# Reading a Nanobody Interface on a DSBA Oxidoreductase

How does a small antibody domain hold a surface where oily side chains sit close to charged ones? Oily patches reward snug, apolar packing, while charges and exposed backbone ask for matching polar partners. The target is a DSBA oxidoreductase from Pseudomonadota; enzymes of this family help form disulfide bonds in other proteins. The binder is a nanobody. Every structure here, and every gain, loss or tie, is a computational estimate, not a measurement.

Target sequence: MKIYYLFDPLCGWCYGASATLQKLNEIYPLTLTPTGLFYQCGRKMDADFARYAWSNDQRIEKLTDQPFSQAYLENVLQGQGEFNSANSLLALTAVQQIAPEKELTVLVALQKARYVDGLDNADLTVVEQVLHKLNLSQSVPLLSEQSTKVALEQRLQFGQQLAKNCGVQGVPQLIVEKDERLHIVPSQLLYGDVQSLDSYLKGL

Starting nanobody: EVQLVESGGGLVQAGGSLRLFCAASGFTSNDLGWAWLRQAPGKRREWVALIDQFGDTYYADSVKDRFTISRDNAKNTVSLQMNSLKPEDTAIYFCARVQYFGPLLWGQGTQVTVSS

Computed backbone of the complex, before any changes:
């Protein structure tokens, strides 16, 4: 049984699912499968979009109890950065190549930086700081290598094709391969008790 | 495979109105938003309007107070009412299913031409 986790590092709903997925990863290995929802997205934040995003993020917090801090509002949503997951995705790809068992830990740290600490994880400097704090400094030179970008784009192509083949729309999603069949996990299970998700997976 | 199909485009005189429609040809989740984007010749594609799964809307400044986006969850459709049309509104208009403002599915586009 192989479990694909479709995600984007800048997706608030993916951050909303992160607690359940960390607990699930204590039971099953997860294959992180980015789809590129915000990869090289050229959208600059403006006041109307910041208000829109914040309203949506407050709904996520209410459903999931995952915090969206005032620092995130002030420094990220009301900041000057692009809404672009490229640098976070390069970091995850570099980590996958040198320490694949740490990739989920890096994703969670990138999400915490954004939503709790108010540090824009689209900013390369923030991404590098997260890697250093996790003792993954050897991954930092890889972020500028063309081979890392090529590897990332191959991962995105795979994730996009998998989503298309399964008819899934949006992230987060769990897709399970078992006995050469693909199963789409109902998305509401990603925001609930991990035991319900485990029971669903065992019934496949 | 889900496809989005736009309709309602055409030629209209400046000051006139058009209503665009877009329908999905299969299941799409009501938890997704809808958007309209447009692309004039030689220009990059730009956002026009967005409506999320909660009914909250966003409009580009150039169309604010002239355009209205609406969704019909029962019919799995979105529409764009365009009033007080100007020649600079001439473009191919695309509908999209979106998460936040990240597009997931695109339509083929419908031409809107506003003559002076």
């Amino acid at each position: 049984m192989k479990i694909y986790y479709l995600f984007d590092p800048l997706c608030g709903w993916c951050y909303g699912a992160s607690a359940t997925l960390q607990k699930l990863n204590e039971i099953y290995p997860l294959t992180l499968t980015p789809t590129g929802l915000f990869y090289q997205c050229g959208r600059k934040m403006d006041a109307d979009f910041a208000r829109y995003a914040w309203s949506n993020d407050q709904r996520i917090e209410k459903l999931t109890d995952q915090p969206f801090s005032q620092a995130y509002l002030e420094n990220v949503l009301q900041g000057q950065g692009e809404f672009n997951s490229a640098n976070s995705l390069l970091a995850l790809t570099a980590v996958q190549q040198i320490a694949p068992e740490k990739e989920l830990t890096v994703l969670v740290a990138l999400q915490k930086a954004r939503y709790v600490d108010g540090l824009d994880n689209a900013d390369l400097t923030v991404v590098e700081q997260v890697l250093h704090k996790l003792n993954l400094s050897q991954s930092v030179p890889l972020l500028s290598e063309q081979s890392t970008k090529v590897a990332l784009e191959q991962r995105l192509q795979f994730g996009q094709q998998l989503a298309k083949n399964c008819g899934v729309q949006g992230v987060p999603q769990l897709i399970v391969e078992k006995d050469e069949r693909l199963h789409i996990v109902p998305s509401q299970l990603l925001y609930g008790d991990v035991q319900s998700l485990d029971s669903y997976l065992k019934g496949l | 495979e889900v496809q989005l199909v736009e309709s309602g485009g055409g030629l209209v005189q400046a000051g006139g109105s058009l209503r665009l429609f877009c329908a999905a040809s299969g299941f799409t989740s009501n938890d997704l938003g809808w958007a309209w984007l447009r692309q004039a010749p030689g220009k990059r594609r730009e956002w026009v309007a967005l409506i999320d799964q909660f009914g909250d809307t966003y409009y580009a400044d150039s169309v604010k107070d002239r355009f209205t986006i609406s969704r019909d969850n029962a019919k799995n459709t979105v529409s764009l009412q365009m009033n007080s049309l100007k020649p600079e509104d001439t473009a191919i208009y695309f509908c999209a299913r979106v998460q936040y403002f990240g597009p997931l599915l695109w339509g083929q586009g419908t031409q809107v031409t506003v003559s002076s």

Residues are numbered sequentially along each chain as shown, not by an antibody scheme.

On the target, Leu37, Phe38, Phe49 and Phe83 offer oily surface, Arg59 and Asp57 offer charge, and the loop Gln169-Gly170-Val171 offers backbone. In the starting model, the nanobody's CDR3 covers the oily part with Tyr100, Phe101 and Leu104, while Gln99 hydrogen-bonds to the backbone of Val171. CDR2 brings Asp52 and Asp56 to Arg59, and CDR1 lies against Gln169.

Each round below tries its substitutions on the best design so far.

## 1. Tyrosine in place of Asp56

Asp56, in CDR2, forms a salt bridge with target Arg59. Tyrosine swaps that charge for a large aromatic ring.

The variant ranks about level with the starting design, which remains the best design so far. Tyr56 packs on Arg59 and hydrogen-bonds to Ser55. These new contacts may make up for the lost salt bridge.

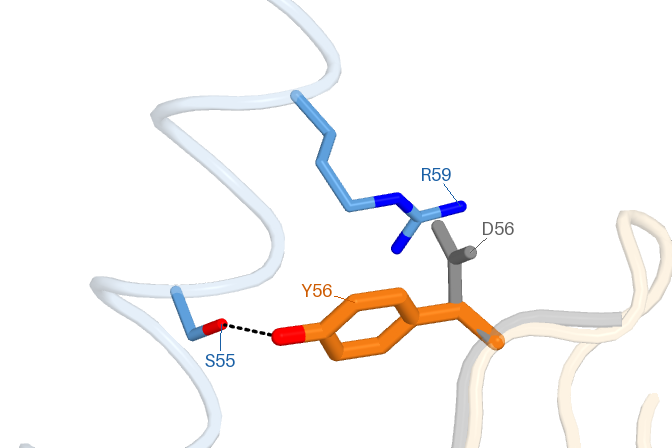
Binder Tyr56 (orange) replaces Asp56 (gray) near target Ser55 and Arg59 (blue), with the old binder laid onto the new pose. In every panel, a dashed line is a polar contact in that particular model; only those that persist from model to model count as bonds in the text.

## 2. Glutamate in place of Asp56

The same Asp56 is replaced again, this time by a residue with the same charge and a longer side chain.

Predicted binding is essentially unchanged, and the starting design stays in place. Glu56 loses the salt bridge with Arg59 and only grazes Arg51. The contacts alone would suggest a cost, so they don't explain the tie.

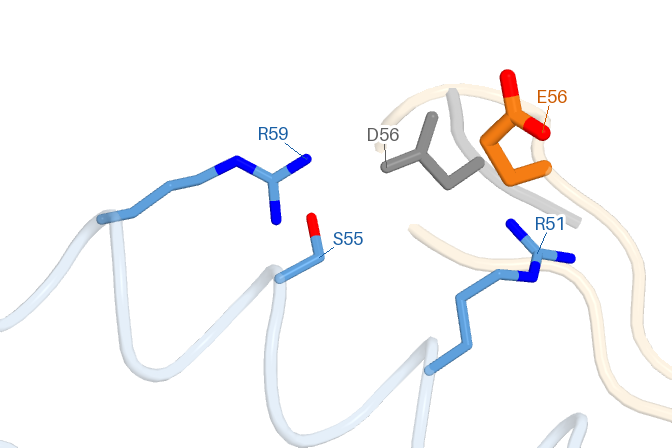
Glutamate in place of binder Asp56, with target Arg51, Ser55 and Arg59.

## 3. Asparagine in place of Tyr58

Tyr58, also in CDR2, makes only light contact with target Asp48. Asparagine is smaller and has no ring.

This version is predicted to bind worse, so it is set aside. Asn58 has no reliably modelled position against the target. The loss of aromatic surface is a plausible reason, although the original contact was slight.

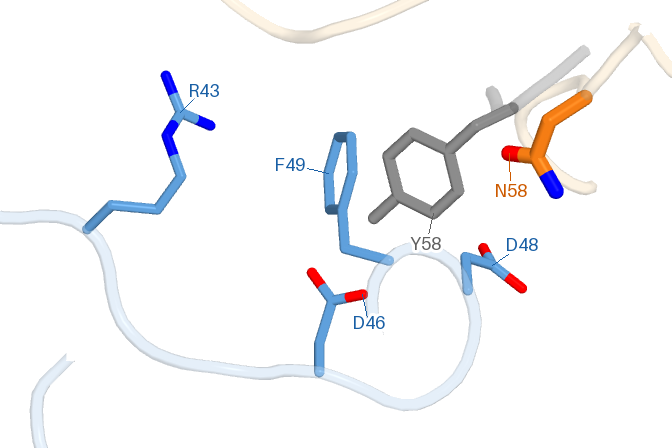
Asparagine in place of binder Tyr58, with target Arg43, Asp46, Asp48 and Phe49.

## 4. Alanine in place of Leu50, leucine in place of Phe101, alanine in place of Gly102

Leu50, in CDR2, packs on target Tyr52. In CDR3, Phe101 packs on Phe38, Phe49 and Phe83, while Gly102 lightly touches Leu37 and Phe38.

The trio is a far better predicted binder and becomes the best design so far, so all three substitutions are carried forward. Ala50 keeps its packing on Tyr52. Leu101 keeps its phenylalanine neighbors and adds Tyr52 and Ala53, and Ala102 now packs on Leu37 and Phe38. Better apolar packing in CDR3 is a likely contributor, but the round can't divide credit among the three.

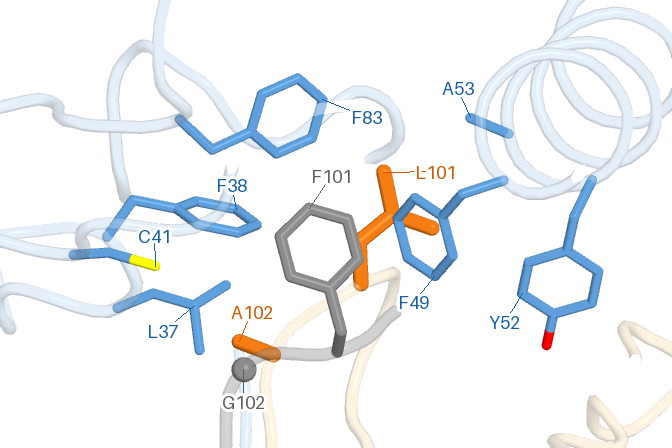
Leucine in place of binder Phe101 and alanine in place of Gly102, with target Leu37, Phe38, Cys41, Phe49, Tyr52, Ala53 and Phe83.

## 5. Asparagine in place of Asp56

In the new background, Asp56 hydrogen-bonds to target Ser55 as well as forming its salt bridge with Arg59. Asparagine is close in size but uncharged.

The modelled interaction gets weaker, and Asp56 is kept. Asn56 still hydrogen-bonds to Arg59 and packs on it, but the salt bridge and the bond to Ser55 are gone. Losing the charge opposite an arginine probably matters here.

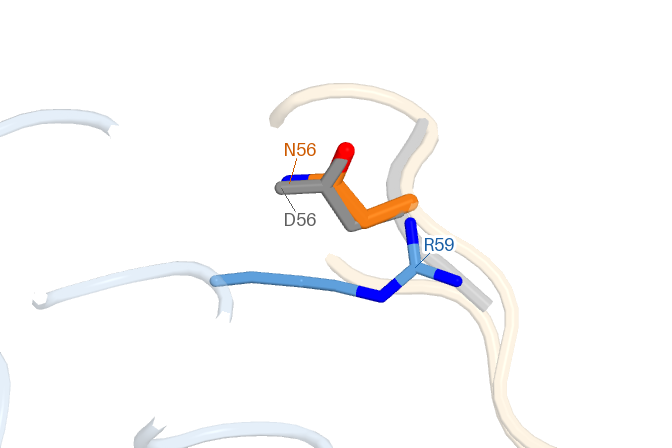
Asparagine in place of binder Asp56 beside target Arg59, with the old binder laid onto the new pose.

## 6. Arginine in place of Tyr58, methionine in place of Gln99, isoleucine in place of Leu104

Tyr58 now hydrogen-bonds to target Asp46 and packs on Asp48, Phe49 and Tyr52. Gln99 packs on Gly170 and Val171 and hydrogen-bonds to the backbone of Val171. Leu104 packs on Gln169.

Together these changes rank far worse, and none is kept. Arg58 shifts to Ser55 and Asn56, Met99 packs well but loses the hydrogen bond, and Ile104 still packs on Gln169. The loss of polar and aromatic contacts fits the result, though no single change can be blamed.

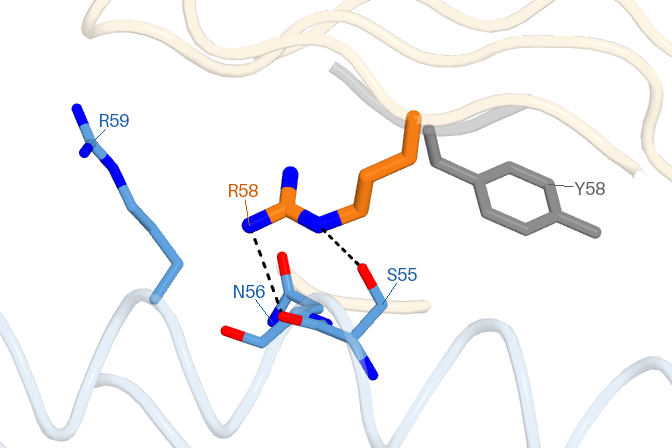
Arginine in place of binder Tyr58, with target Ser55, Asn56 and Arg59 and the old binder laid onto the new pose.

## 7. Leucine in place of Asp56

Asp56 still pairs with target Arg59 and hydrogen-bonds to Ser55. Leucine is apolar and can do neither.

It is a poorer predicted binder, and Asp56 remains. Leu56 packs on Tyr52 and Ser55 instead. An oily side chain probably can't repay the polar contacts it displaces.

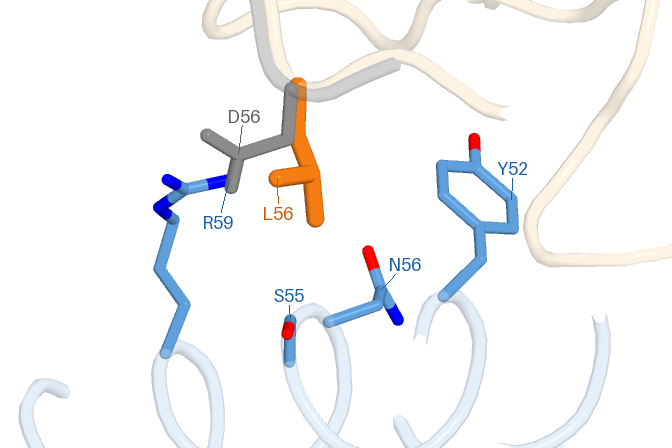
Leucine in place of binder Asp56, with target Tyr52, Ser55, Asn56 and Arg59.

## 8. Glutamine in place of Tyr59, arginine in place of Gln99, leucine in place of Tyr100

Tyr59, at the end of CDR2, only brushes target Asp48. Gln99 holds the Val171 backbone. Tyr100 packs on Cys11, Gly12, Trp13, Phe38, Asn56 and Asp57, and also hydrogen-bonds to Asp57.

The combination is predicted to bind far worse, and the best design so far is unchanged. None of the three new side chains settles into a dependable position. Leucine lacks tyrosine's hydroxyl, which may contribute, but the effects can't be separated.

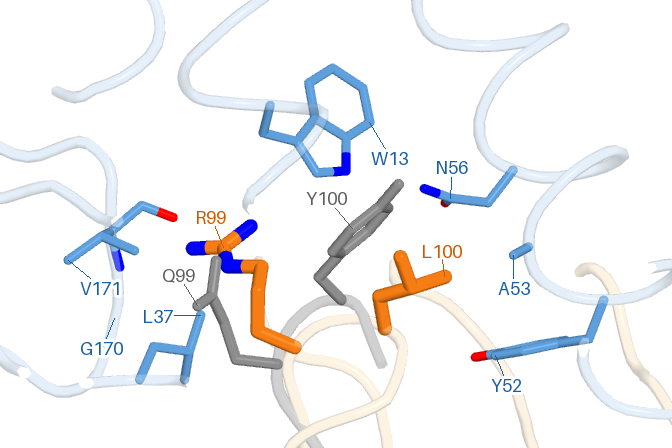
Leucine in place of binder Tyr100 and arginine in place of Gln99, with target Trp13, Leu37, Tyr52, Ala53, Asn56, Gly170 and Val171.

## 9. Asparagine in place of Gln99

Gln99 packs on target Gly170 and Val171 and hydrogen-bonds to the Val171 backbone. Asparagine carries the same amide group on a shorter side chain.

This design ranks better and becomes the best design so far, with Asn99 carried forward. Asn99 keeps all those contacts and adds packing on Leu37. The shorter amide may simply fit better, since elsewhere contacts are both gained and lost.

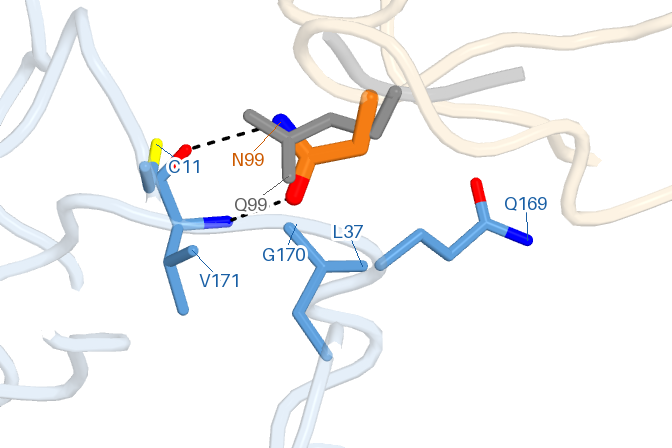
Asparagine in place of binder Gln99, with target Cys11, Leu37, Gln169, Gly170 and Val171.

## 10. Tryptophan in place of Leu104

Leu104, near the end of CDR3, lightly touches target Leu37 and Gln169. Tryptophan is far bulkier and can also hydrogen-bond.

The modelled interaction weakens, so Leu104 stays. Yet Trp104 packs on Gln169 and hydrogen-bonds to its backbone. The listed contacts don't explain the loss; the extra bulk may carry a cost they don't show.

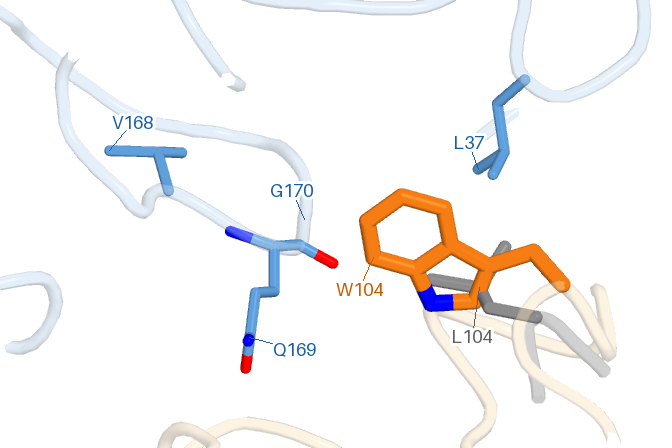
Tryptophan in place of binder Leu104, with target Leu37, Val168, Gln169 and Gly170.

## 11. Asparagine in place of Asp52

Asp52, in CDR2, makes light contact with target Trp13, Asn56 and Arg59. Asparagine has a similar size but no charge.

The change is predicted to bind better, and Asn52 joins the best design so far. Its side chain hydrogen-bonds to Asn56 and packs on it, while its backbone hydrogen-bonds to Tyr52. A neutral amide is a natural partner for another amide, which probably helps.

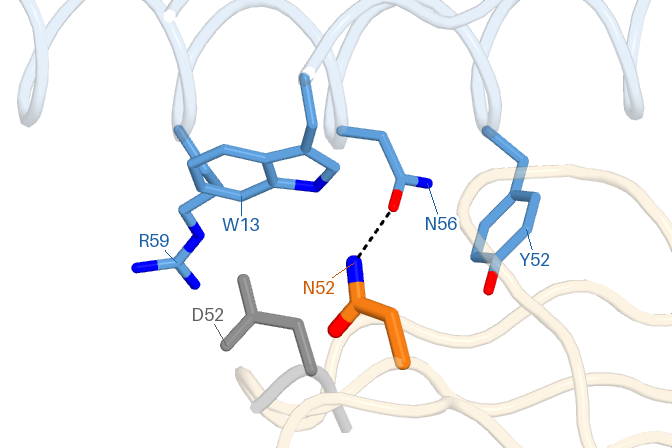
Asparagine in place of binder Asp52, with target Trp13, Tyr52, Asn56 and Arg59.

## 12. Valine in place of Ser29

Ser29, in CDR1, hydrogen-bonds to target Gln169 through its backbone. Valine replaces a small polar side chain with an apolar one.

The two designs rank about the same, and Ser29 stays. Val29 makes the same backbone hydrogen bond. Since that bond doesn't use the side chain, the tie is unsurprising.

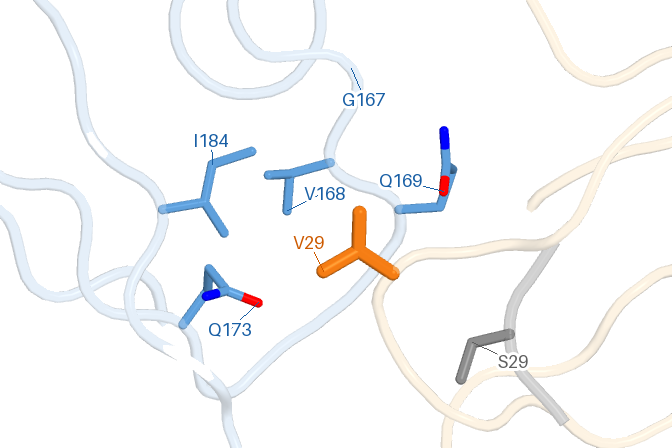
Valine in place of binder Ser29, with target Gly167, Val168, Gln169, Gln173 and Ile184 and the old binder laid onto the new pose.

## 13. Isoleucine in place of Thr57, aspartate in place of Tyr59, threonine in place of Asn99

Thr57 and Tyr59, both in CDR2, lightly touch target Tyr52 and Asp48 respectively. Asn99 packs on Leu37 and Gly170 and hydrogen-bonds to the Val171 backbone.

The set ranks far worse and is dropped. Ile57 and Asp59 touch the same residues as lightly as before, but Thr99 keeps only the packing on Leu37. Losing the amide's hydrogen bond is a reasonable suspect, as is placing Asp59 near another aspartate; the round can't decide between them.

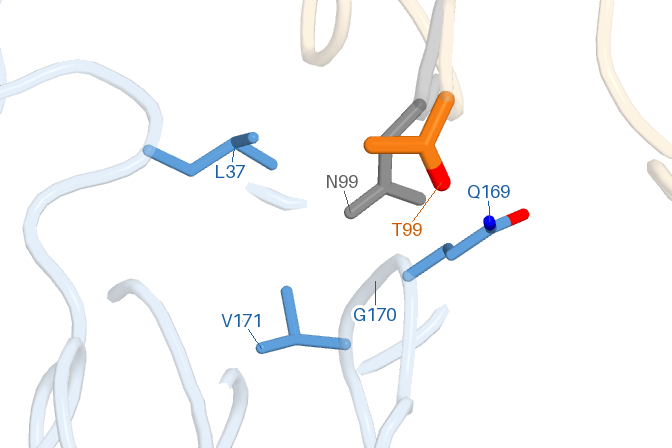
Threonine in place of binder Asn99, with target Leu37, Gln169, Gly170 and Val171.

## 14. Arginine in place of Leu101

Leu101, in CDR3, packs on target Phe38, Phe49, Tyr52, Ala53 and Phe83. Arginine brings a long, positively charged side chain.

It is a far poorer predicted binder, and Leu101 is retained. Arg101 still packs on the phenylalanines and reaches Met45, but loses Tyr52 and Ala53 and comes close to Arg114, which has the same charge. A charge among oily side chains, near another positive one, is a likely cause.

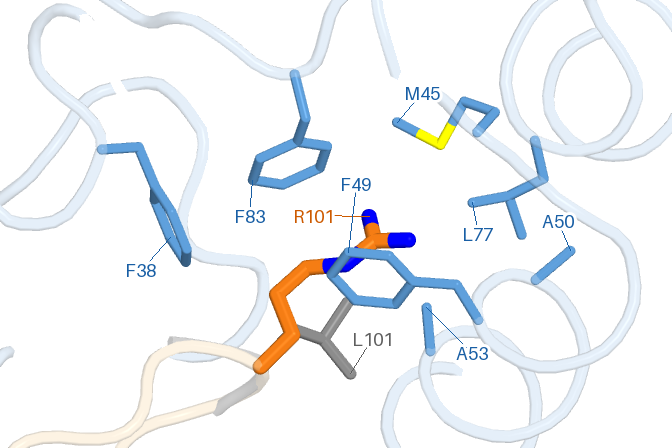
Arginine in place of binder Leu101, with target Phe38, Met45, Phe49, Ala50, Ala53, Leu77 and Phe83.

## 15. Tyrosine in place of Leu101

The same Leu101 now gives way to an aromatic residue with a hydroxyl group.

The design is predicted to bind worse, so leucine holds its place. Tyr101 keeps all of leucine's packing, adds Asn56, and hydrogen-bonds to Asn56, Asp57 and the Ala53 backbone. On paper that looks richer, so the contacts don't explain the drop.

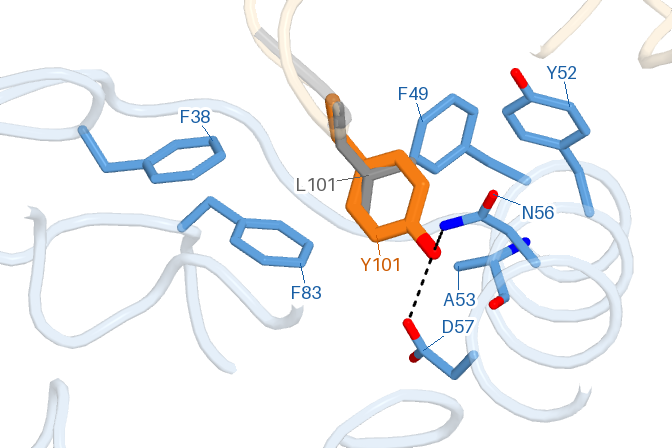
Tyrosine in place of binder Leu101, with target Phe38, Phe49, Tyr52, Ala53, Asn56, Asp57 and Phe83.

## 16. Valine in place of Phe54, glutamine in place of Tyr58, glutamate in place of Tyr100

In CDR2, Phe54 packs on target Trp13, Arg59 and Leu63, and Tyr58 packs on Asp48, Phe49 and Tyr52. In CDR3, Tyr100 packs on Cys11, Gly12, Trp13, Phe38, Asp57 and Ile60, and hydrogen-bonds to Asp57.

The modelled interaction becomes far weaker, and all three original residues stay. None of the replacements has a trustworthy position at the interface. Three aromatic rings are lost at once, and Glu100 puts a negative charge where tyrosine met Asp57; either could contribute.

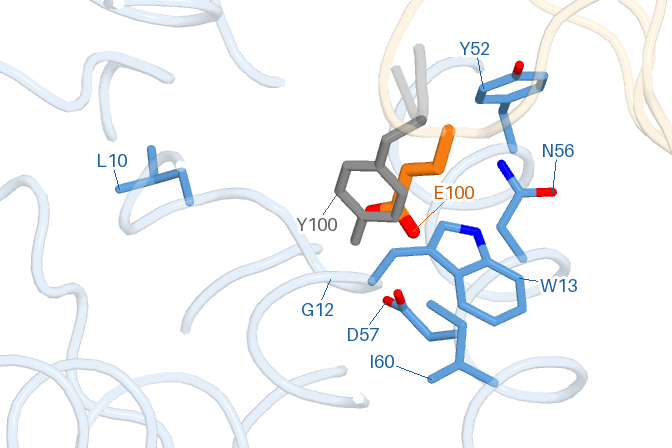
Glutamate in place of binder Tyr100, with target Leu10, Gly12, Trp13, Tyr52, Asn56, Asp57 and Ile60.

## 17. Isoleucine in place of Tyr100

Here Tyr100, with the same broad packing and its hydrogen bond to target Asp57, is changed alone. Isoleucine is apolar and has neither ring nor hydroxyl.

The variant ranks far worse, and Tyr100 remains. Ile100 packs only on Trp13, though its backbone hydrogen-bonds to Tyr52. With no other substitution present, the drop follows from this one, probably through the lost ring and hydroxyl.

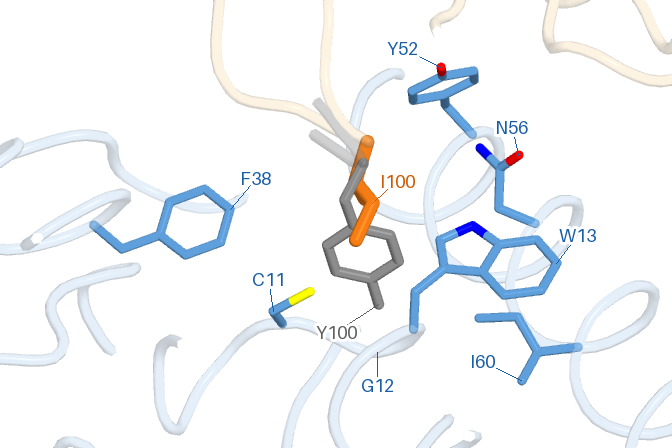
Isoleucine in place of binder Tyr100, with target Cys11, Gly12, Trp13, Phe38, Tyr52, Asn56 and Ile60.

## 18. Threonine in place of Ser29, aspartate in place of Phe54, tyrosine in place of Asn99

Ser29 offers its backbone to target Gln169. Phe54 packs on Trp13, Arg59 and Leu63. Asn99 packs on Leu37 and Gly170 and hydrogen-bonds to the Val171 backbone.

The trio is predicted to bind worse and is not adopted. Thr29 has no steady contact, and Asp54 only skims Arg59. Tyr99 keeps the bond to Val171 and packs on that residue and Gly170, but leaves Leu37. Phe54's lost apolar packing is a plausible factor, not an isolated one.

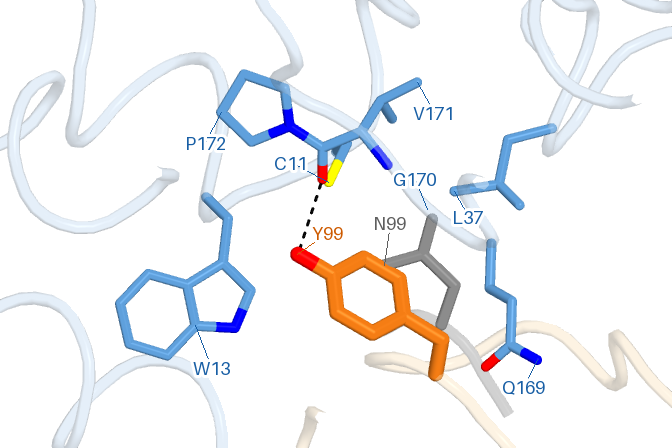
Tyrosine in place of binder Asn99, with target Cys11, Trp13, Leu37, Gln169, Gly170, Val171 and Pro172.

## The final design

The best design overall is the one reached in round 11. It carries Ala50, Asn52, Asn99, Leu101 and Ala102, and it ranks far better than the starting nanobody.

Final nanobody: EVQLVESGGGLVQAGGSLRLFCAASGFTSNDLGWAWLRQAPGKRREWVAAINQFGDTYYADSVKDRFTISRDNAKNTVSLQMNSLKPEDTAIYFCARVNYLAPLLWGQGTQVTVSS

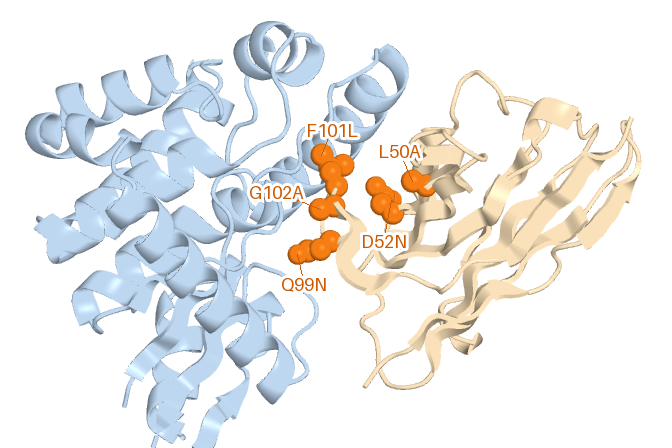
The whole final complex, with the target pale blue, the binder pale orange and the side chains that differ from the start shown as orange spheres.

## What this target wants from a binder

The predictions favor a CDR3 that does most of the gripping. Position 100 wants tyrosine, whose ring packs around target Trp13 and Phe38 while its hydroxyl group suits Asp57; isoleucine alone was very costly there. Position 101 wants a compact apolar side chain: leucine outranked arginine by a wide margin and tyrosine by a plainer one. Its advantage over the original phenylalanine is less certain, because that change arrived with Ala50 and Ala102.

At position 99, a short amide is favored. Asparagine beat glutamine directly, while methionine, arginine, threonine and tyrosine appeared only in losing combinations. Position 104 prefers leucine to tryptophan; isoleucine was never tested alone.

In CDR2, asparagine at position 52 suits target Asn56 better than aspartate does. Position 58 favors tyrosine: asparagine alone did worse, and arginine and glutamine failed in company. Phe54 looks useful, but was never changed alone. Aspartate at position 56 is a sound choice opposite Arg59, though not a strict rule: tyrosine and glutamate tied with it in the starting design, while asparagine and leucine lost to it later. In CDR1, position 29 works through its backbone, so valine was tolerated.

What to avoid, then, is charge in the oily pocket around Leu101, loss of the ring at position 100, and the assumption that more contacts mean a better binder. Trp104 and Tyr101 both gained hydrogen bonds and still ranked worse.